A nanobody against a SnoaL-like domain protein

The surface covered by this nanobody lay on a SnoaL-like domain-containing protein from Pseudonocardiaceae, spanning the N-terminal helix, a second helix and a neighbouring strand. Every structure and binding outcome here was computed, not measured.

Target sequence: MQTTVHRLYAALAAGDVPAAAAVLRPDAVLHVPGTHPLAGEHAGIPAILEFLSATRARSDAGERIDVLDVLDGRDHVAVYCRVRAERGPATLDNPTVHLLRLEDDRVAEIWFHNREQAPVDAFWSGR

Starting binder: QVKLQQSGGGLVQPGGSLRLSCAASESILSNSIRGWYRQAPGNQRELVATITNSGITNYADSVKGRFTISRDNAKNTVYLQMNNLEPGDTAVYYCNLEYSSDGFVSLNYWGQGTQVTVSS

Backbone model:
């Protein structure tokens, strides 16, 4: 399970859409918590990629993911990480867990479980 | 899981030398950058040196001419040779593996850190 999750993150870093699509279920869902404009359910591969494009567009250089640990469960992988982003003087430094559910060796669902939601909402709500 | 295992470090006198090593547990993709960062107490982590998969290097101004980054791709290992060490080089040194591109995100893995102490 960790290898499939690493392949997804590495493909997203490379901008390799075919490689990312190969490790996502076609009906995969990303659940983004909060009240900011990018929050909510992003269902399907095109919607997930659009979310990532939107975070790139709303920051100077996109999100920087510092992986701290990767924990395997029965059918879930937890990626303990820090997600950083900048927009001029505004900064995000978000300790979080990306929880991924796998089905048939592909990612089926993704949740972001942020340590503190208010700073995340403030950052993505700004211009 | 990609794991970065560091070795080397320790206590040296000013003007001394140390060599740090960082082995990756898995093969490194061609779009990756390896690096060394350092963090003194109370400070933010700062860049020391980077090396691309093709061997292009970059150094912080404070270490140019004294430090050399190199890699052995067959062993998935990067090295930092530190010469003419100064008390200001005292820090915890972290190796880094970064998948950075014009894609959607950057992805970073970090070693456990090794203490370098240059006695005054």
């Amino acid at each position: 399970m960790q290898t499939t999750v690493h392949r997804l993150y590495a493909a997203l870093a490379a901008g390799d859409v075919p490689a990312a699509a190969a490790v996502l279920r076609p009906d995969a869902v990303l659940h983004v918590p909060g009240t900011h404009p990018l929050a909510g359910e992003h269902a399907g591969i095109p919607a997930i990629l659009e979310f990532l494009s939107a975070t790139r567009a709303r920051s100077d250089a996109g999100e920087r993911i510092d992986v701290l640990d990767v924990l395997d469960g029965r059918d879930h992988v937890a990626v303990y990480c820090r997600v950083r982003a900048e927009r001029g003087p505004a900064t995000l430094d978000n300790p979080t867990v990306h929880l991924l559910r796998l089905e048939d060796d592909r990612v089926a669902e993704i949740w972001f479980h942020n340590r503190e939601q208010a700073p995340v909402d403030a950052f993505w709500s700004g211009r | 899981q990609v794991k970065l295992q560091q070795s080397g470090g320790g206590l040296v006198q000013p003007g001394g030398s140390l060599r740090l090593s960082c082995a990756a547990s898995e093969s490194i993709l061609s779009n990756s950058i390896r690096g060394w960062y350092r963090q003194a107490p109370g400070n933010q982590r700062e860049l020391v040196a980077t090396i691309t998969n093709s061997g292009i290097t970059n150094y912080a101004d404070s270490v140019k001419g004294r430090f050399t980054i190199s890699r052995d791709n067959a062993k998935n290992t990067v090295y930092l040779q530190m010469n003419n060490l100064e008390p200001g080089d005292t820090a915890v040194y972290y190796c880094n593996l970064e998948y950075s591109s014009d894609g959607f995100v950057s992805l970073n893995y970090w070693g456990q850190g090794t203490q370098v102490t240059v006695s005054s």

Numbering runs sequentially along each chain, not by an antibody scheme, and residues are the binder's unless assigned to the target. The binder made contact mainly through its CDR3 loop, helped by framework residues Gln1, Val2 and Trp110. The starting design served as the first lead.

1. Gly103Asn/Phe104Tyr altered CDR3, where Gly103 grazed the target around Ala13 and Phe104 lay against target Leu12, Gly15, Val17, Leu49 and Leu52. Under these changes, the predicted interface became weaker. Asn103 touched target Gly15, but Tyr104 lost target Val17, Leu49 and the backbone hydrogen bond to Leu12. A hydroxyl may suit this greasy patch poorly.

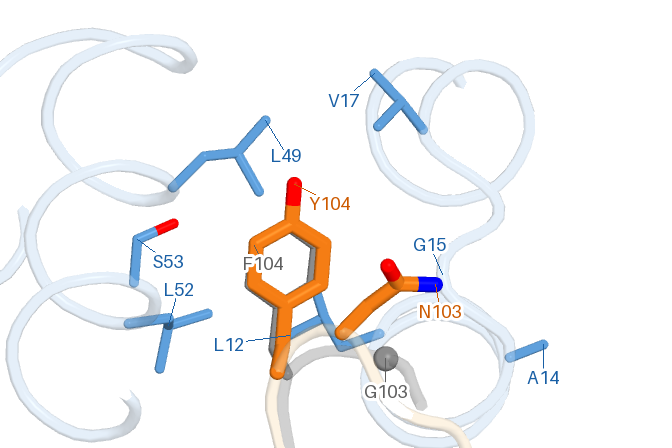
Gly103Asn/Phe104Tyr near target Leu12, Gly15, Val17 and Leu49, with old side chains gray, new ones orange and target residues blue. In every panel, a dashed line is a polar contact in that particular model; the description keeps to bonds found in a majority of the models.

2. Val105Phe/Asn108His replaced a valine touching target Leu12, Ala13 and Ile65, and an asparagine whose backbone paired with target Ile65 and Val67. Computed binding was essentially unaltered. His108 kept that pairing, and Phe105 also reached target Tyr9, Leu52 and Glu63. The added contacts did not explain the tie, and the lead stayed.

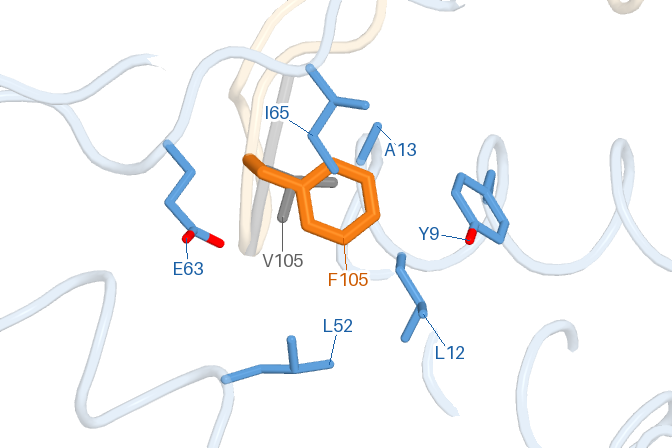
Val105Phe among target Tyr9, Leu12, Ala13, Leu52, Glu63 and Ile65.

3. Ser101Gly/Val105Pro/Asn108Ser changed the serine hydrogen-bonded to the backbone of target Ala13, along with the two residues just described. Predicted binding fell sharply. No reliable complex emerged, perhaps because proline restricted the backbone while glycine removed an anchoring hydroxyl.

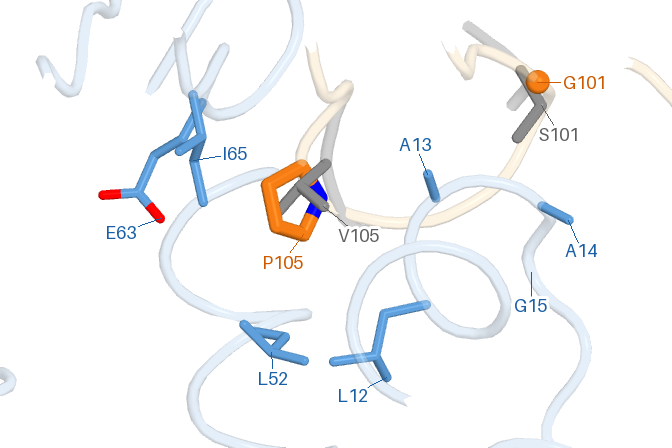
Ser101Gly and Val105Pro near target Leu12, Ala13 and Ile65.

4. Asn31Ser/Phe104Tyr/Leu107Met involved a CDR1 residue brushing target Ala14, the ring on the greasy patch, and a leucine against target Tyr9 and Ile65. This binder was predicted to underperform the current lead. Met107 added target Val67, but Ser31 made no lasting contact, Val105 left target Ala13, and Tyr104 again lost target Val17. The recurrence cast suspicion on tyrosine without isolating it.

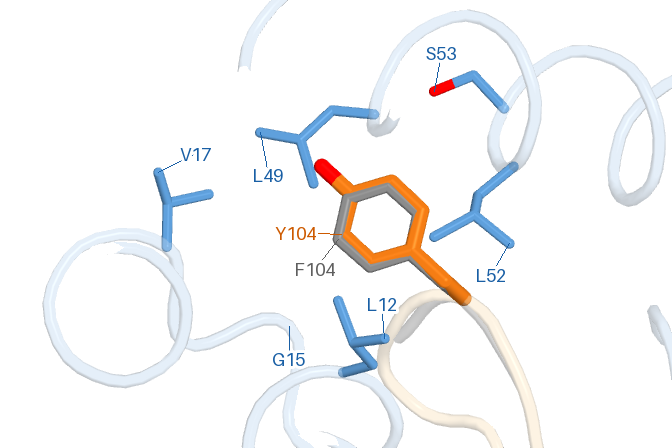
Phe104Tyr beside target Leu12, Val17, Leu49, Leu52 and Ser53.

5. Ser101Ala/Asp102Asn/Val105Asp altered the serine bonded to target Ala13, an aspartate skimming target Arg56, and the valine against target Leu12 and Ile65. The modelled interface became far weaker, with no dependable placement. Burying a carboxylate among nonpolar side chains was a likely cost.

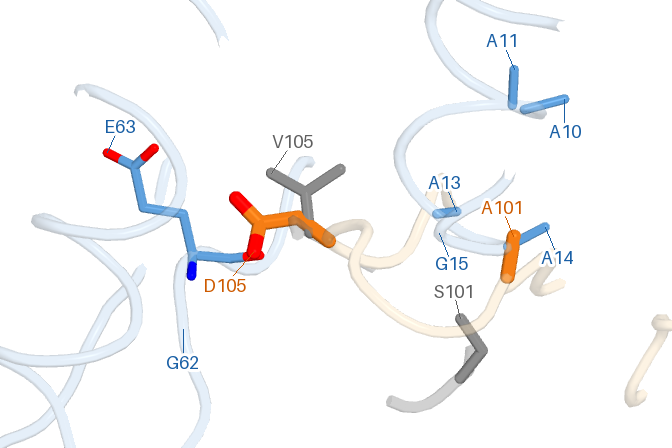
Ser101Ala and Val105Asp, laid onto the lead's pose, near target Ala13, Ala14 and Glu63.

6. Asp102Met/Asn108Val replaced the aspartate near target Arg56 and the asparagine lying over target Arg64 and Asp66. Computed binding was much weaker, and the binder found no convincing position. Valine may have suited those charged neighbours poorly, though either change could have been responsible.

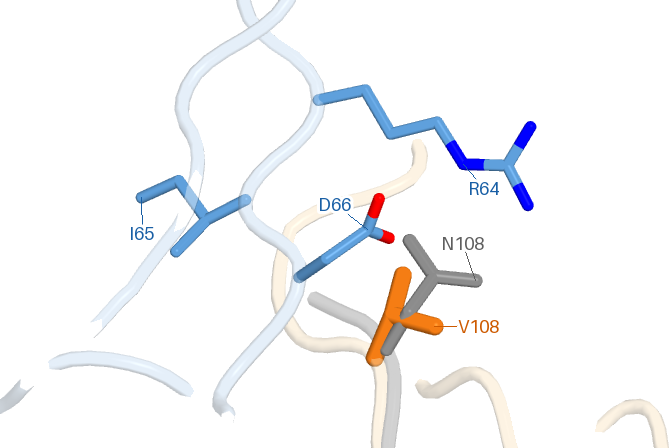
Asn108Val, laid onto the lead's pose, beside target Arg64, Ile65 and Asp66.

7. Leu29Gly/Ile33Thr/Val105Phe combined two CDR1 changes with a ring in place of the valine on target Leu12, Ala13 and Ile65. Leu29 had grazed target Ala10, while Ile33 had no regular contact. Predicted binding moved upward, and all three changes entered the current lead. Neither new CDR1 residue engaged the target, whereas Phe105 again reached target Tyr9, Leu52 and Glu63. Better filling of this hollow plausibly helped, but variant 2 had tied with the same ring, so the credit belonged to the combination.

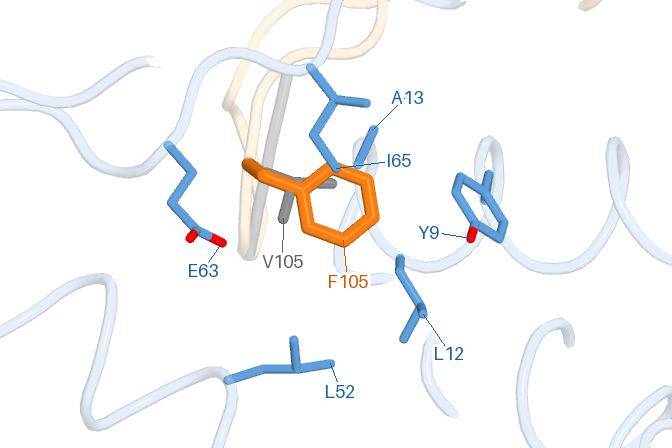
Val105Phe with target Tyr9, Leu12, Ala13, Leu52, Glu63 and Ile65.

8. Ser106Val/Leu107Val/Tyr109Met changed a serine backbone-paired with target Glu63 and Ile65, the leucine on target Tyr9 and Ile65, and a tyrosine hydrogen-bonded to target His6. This binder roughly matched the current lead in predicted binding and was not kept. Val107 lost target Ile65 and Met109 lost target His6. Val106 preserved the pairing and touched target Arg64, while Glu26 bonded to target His6, possibly compensating.

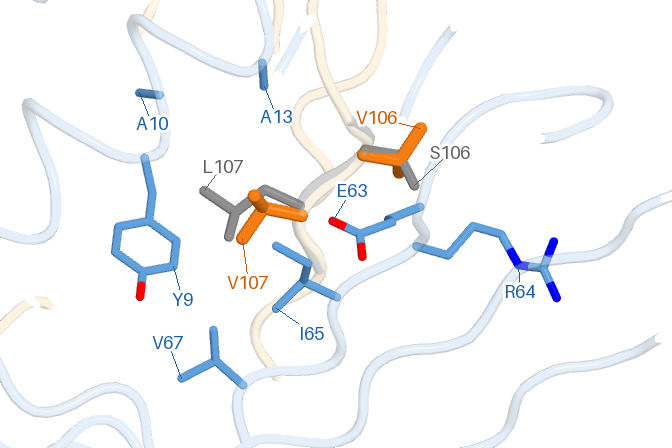
Ser106Val and Leu107Val near target Tyr9, Glu63, Arg64 and Ile65.

9. Ser101Tyr/Asp102Met replaced residues whose backbones, in the current lead, bonded to target Arg56 and Ala13 respectively. Under these changes, the predicted interface weakened. Both newcomers only skimmed the target, suggesting that their bulk shifted the loop out of hydrogen-bonding range.

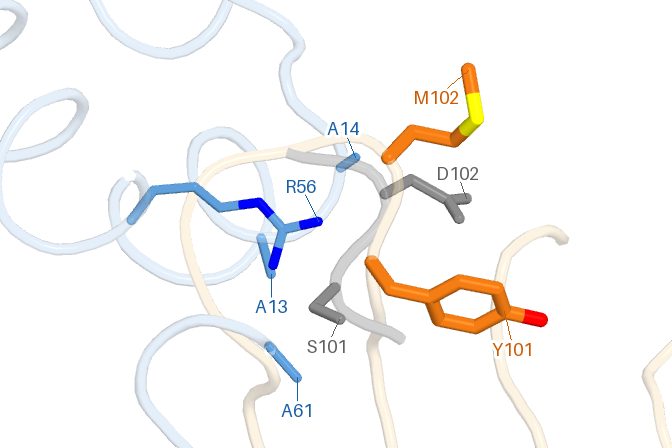
Ser101Tyr/Asp102Met near target Ala13, Ala14 and Arg56.

10. Ser100Arg/Gly103Phe/Asn108Lys altered a serine grazing target Ala13, a glycine backbone-bonded to it, and the asparagine over target Asp66. Computed binding was far weaker, with no trustworthy complex. The two long cations may have clashed or been repelled by target arginines, but the cause remained unresolved.

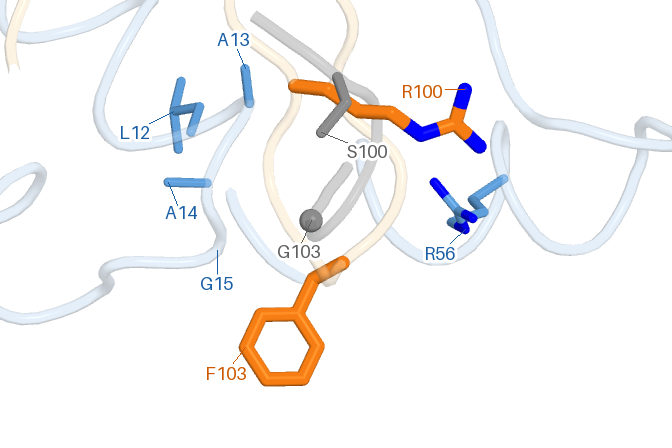
Ser100Arg and Gly103Phe, laid onto the lead's pose, near target Ala13, Gly15 and Arg56.

11. Asn31Gly/Asp102Pro/Gly103Tyr changed the light contact with target Ala14 and the two residues backbone-bonded to target Ala13. Predicted binding went down. Tyr103 rested on target Ala14 and Gly15, but the backbone at 102 and 103 now bonded to target Arg56, and Phe104 lost its bond to target Leu12. The loop had apparently settled less favourably.

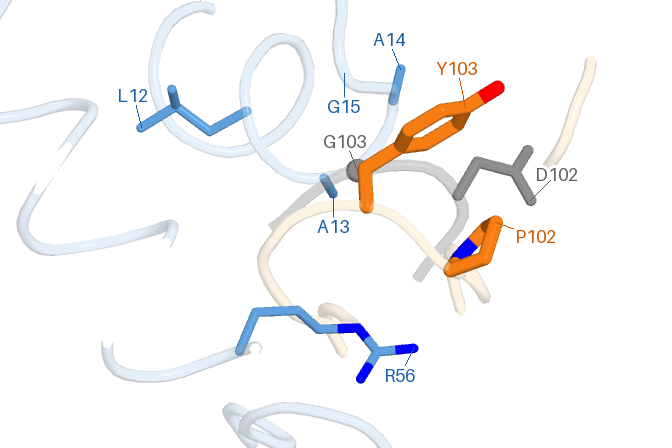
Asp102Pro and Gly103Tyr beside target Ala13, Ala14, Gly15 and Arg56.

12. Phe104Arg/Ser106Gly/Tyr109Leu replaced the ring on target Leu12, Leu49 and Leu52, the strand-pairing serine, and the tyrosine on target His6. This binder was predicted to fall far short of the current lead and could not be placed reliably. Charge on the greasy patch and a floppier backbone were both plausible causes.

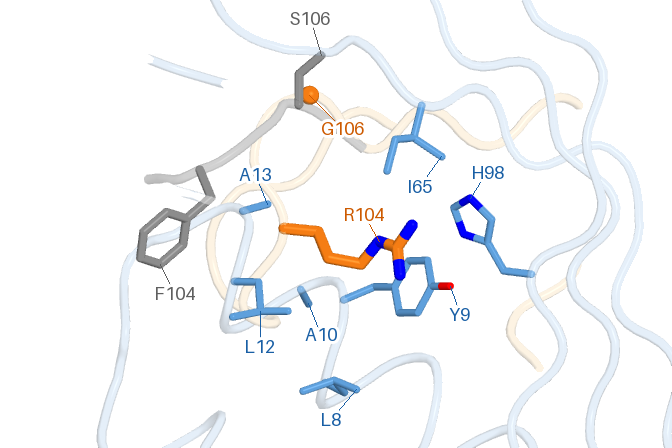
Phe104Arg and Ser106Gly, laid onto the lead's pose, near target Tyr9, Leu12 and Ile65.

13. Glu98Arg/Asp102Pro/Gly103Arg changed a glutamate with no regular target contact and the pair bonded to target Ala13. The modelled interface became neither stronger nor weaker, so the lead stayed. Arg103 kept that backbone bond and touched target Ala14, while Phe104 traded target Leu12 and Leu49 for Ala13 and Gly15. Position 103 evidently had room for a long side chain.

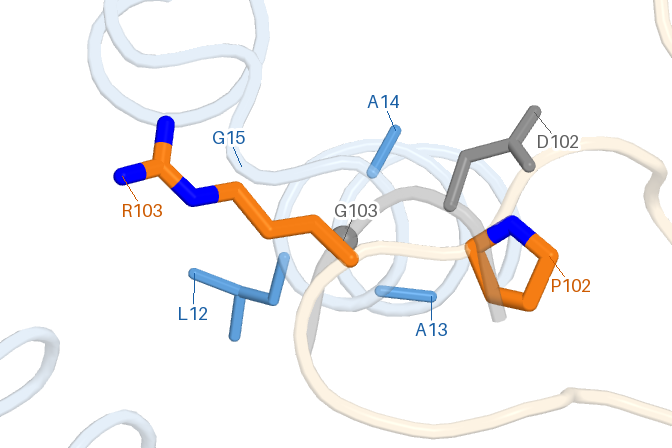
Asp102Pro and Gly103Arg near target Leu12, Ala13, Ala14 and Gly15.

14. Gly103Phe/Ser106Arg enlarged two residues that bonded through their backbones, the first to target Ala13 and the second to target Glu63 and Ile65. Computed binding was tighter, and this became the current lead. Those bonds survived, while Phe103 covered target Ala14 and Gly15 and gained a backbone bond to target Arg56. Arg106 lay against target Arg64. Extra packing over intact backbone bonds probably helped, which pointed to Phe103's companions in variant 10 as the trouble there.

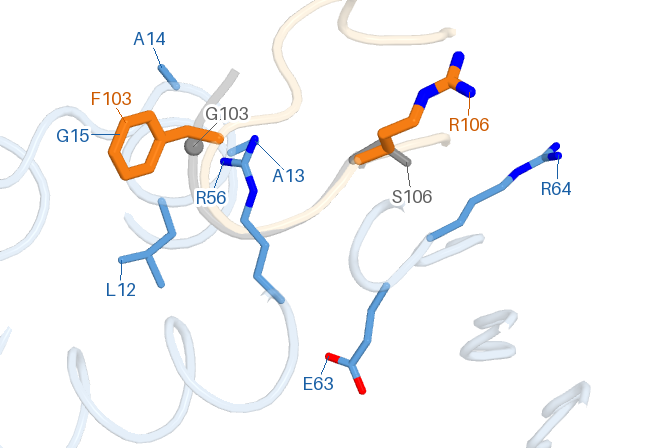
Gly103Phe/Ser106Arg with target Ala13, Ala14, Gly15, Arg56, Glu63 and Arg64.

15. Leu107Arg/Tyr109Asp replaced the side chains against target Tyr9 and Ile65, and His6 and Val67, respectively. Predicted binding dropped steeply, leaving no credible complex. Charged groups were probably hard to bury between the target's helix and strand.

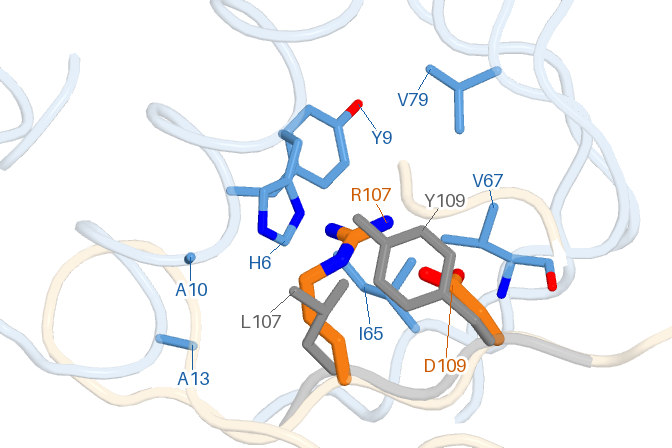
Leu107Arg/Tyr109Asp, laid onto the lead's pose, near target His6, Tyr9, Ile65 and Val67.

16. Phe104His/Phe105Tyr/Tyr109Lys altered both rings around target Leu12 and Leu52, plus the tyrosine on target His6. This binder was predicted to trail the current lead badly, and its position was uncertain. Each change added polarity at a packed site, a likely penalty.

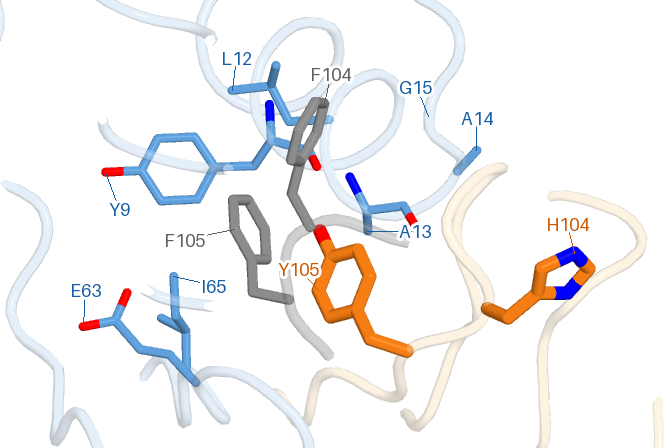
Phe104His and Phe105Tyr, laid onto the lead's pose, near target Tyr9, Leu12 and Ile65.

17. Ser54Asp/Phe103Ile/Arg106Ser changed a CDR2 serine with no regular target contact, the ring over target Ala14 and Gly15, and the arginine against target Arg64. The predicted interface became stronger, and the variant took over as current lead. Asp54 made no lasting contact, Ile103 touched only target Gly15, and Ser106 kept the strand pairing. Ser101 now bonded to the backbone of target Ala13 through both its main chain and hydroxyl. A better-seated loop may have outweighed the lost packing, though no single change was isolated.

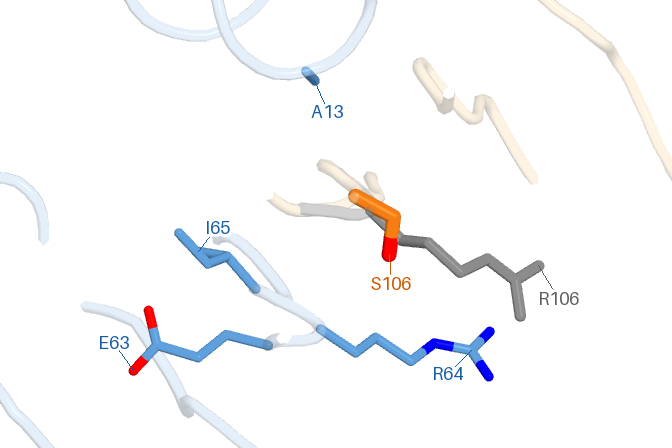
Arg106Ser beside target Glu63, Arg64 and Ile65.

18. Phe104Tyr/Phe105Trp/Tyr109Asp replaced the rings on target Leu12 and Leu52 and the tyrosine on target His6 and Val67. Computed binding was far weaker, without a reliable bound structure. Tryptophan may have overfilled the hollow, but both other changes had already appeared in losing variants.

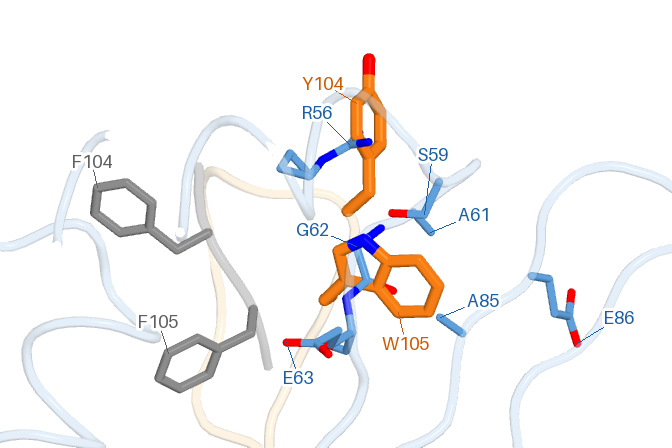
Phe104Tyr and Phe105Trp, laid onto the lead's pose, with target Arg56, Ser59 and Glu63.

The best design was variant 17, carrying Leu29Gly/Ile33Thr/Ser54Asp/Gly103Ile/Val105Phe relative to the start. Its interface was modelled with confidence, and its predicted binding was far better than the starting binder's.

Final binder: QVKLQQSGGGLVQPGGSLRLSCAASESIGSNSTRGWYRQAPGNQRELVATITNDGITNYADSVKGRFTISRDNAKNTVYLQMNNLEPGDTAVYYCNLEYSSDIFFSLNYWGQGTQVTVSS

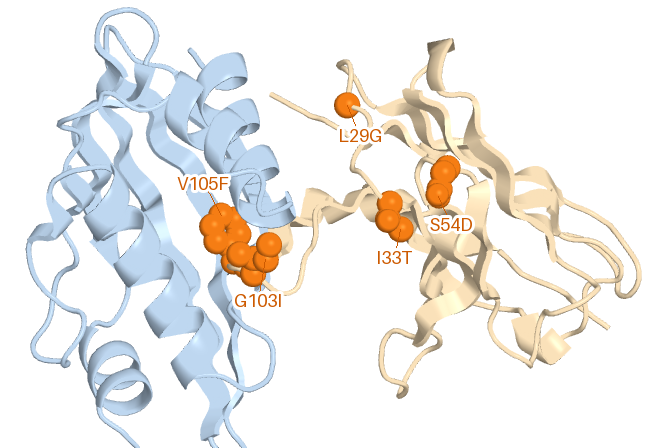
The final complex, with the target pale blue, the binder pale orange and side chains differing from the start as orange spheres.

The predictions favoured a CDR3 that paired with the target's strand and laid nonpolar side chains against its helices. Phenylalanine suited 104, on target Leu12, Val17, Leu49 and Leu52, and 105, between target Tyr9, Leu52 and Ile65. Leu107 and Tyr109 extended the packing toward target Val67 and His6, although valine and methionine there were tolerated in one combination. Ser106 and Asn108 supplied backbone bonds to target Glu63, Ile65 and Val67, with Trp110 bonding to target Asp66. Position 106 also accepted valine or arginine, and 108 accepted histidine. A small hydroxyl-bearing residue suited 101, beside target Ala13, while 103 was permissive, with nonpolar residues there in the two strongest predicted designs.

Because changes always came in groups, the warnings remained inferences. The predictions argued against replacing Ser101, adding charge at 104, 105, 107 or 109, using more polar or larger rings at 104 and 105, and putting proline at 105 or glycine at 106.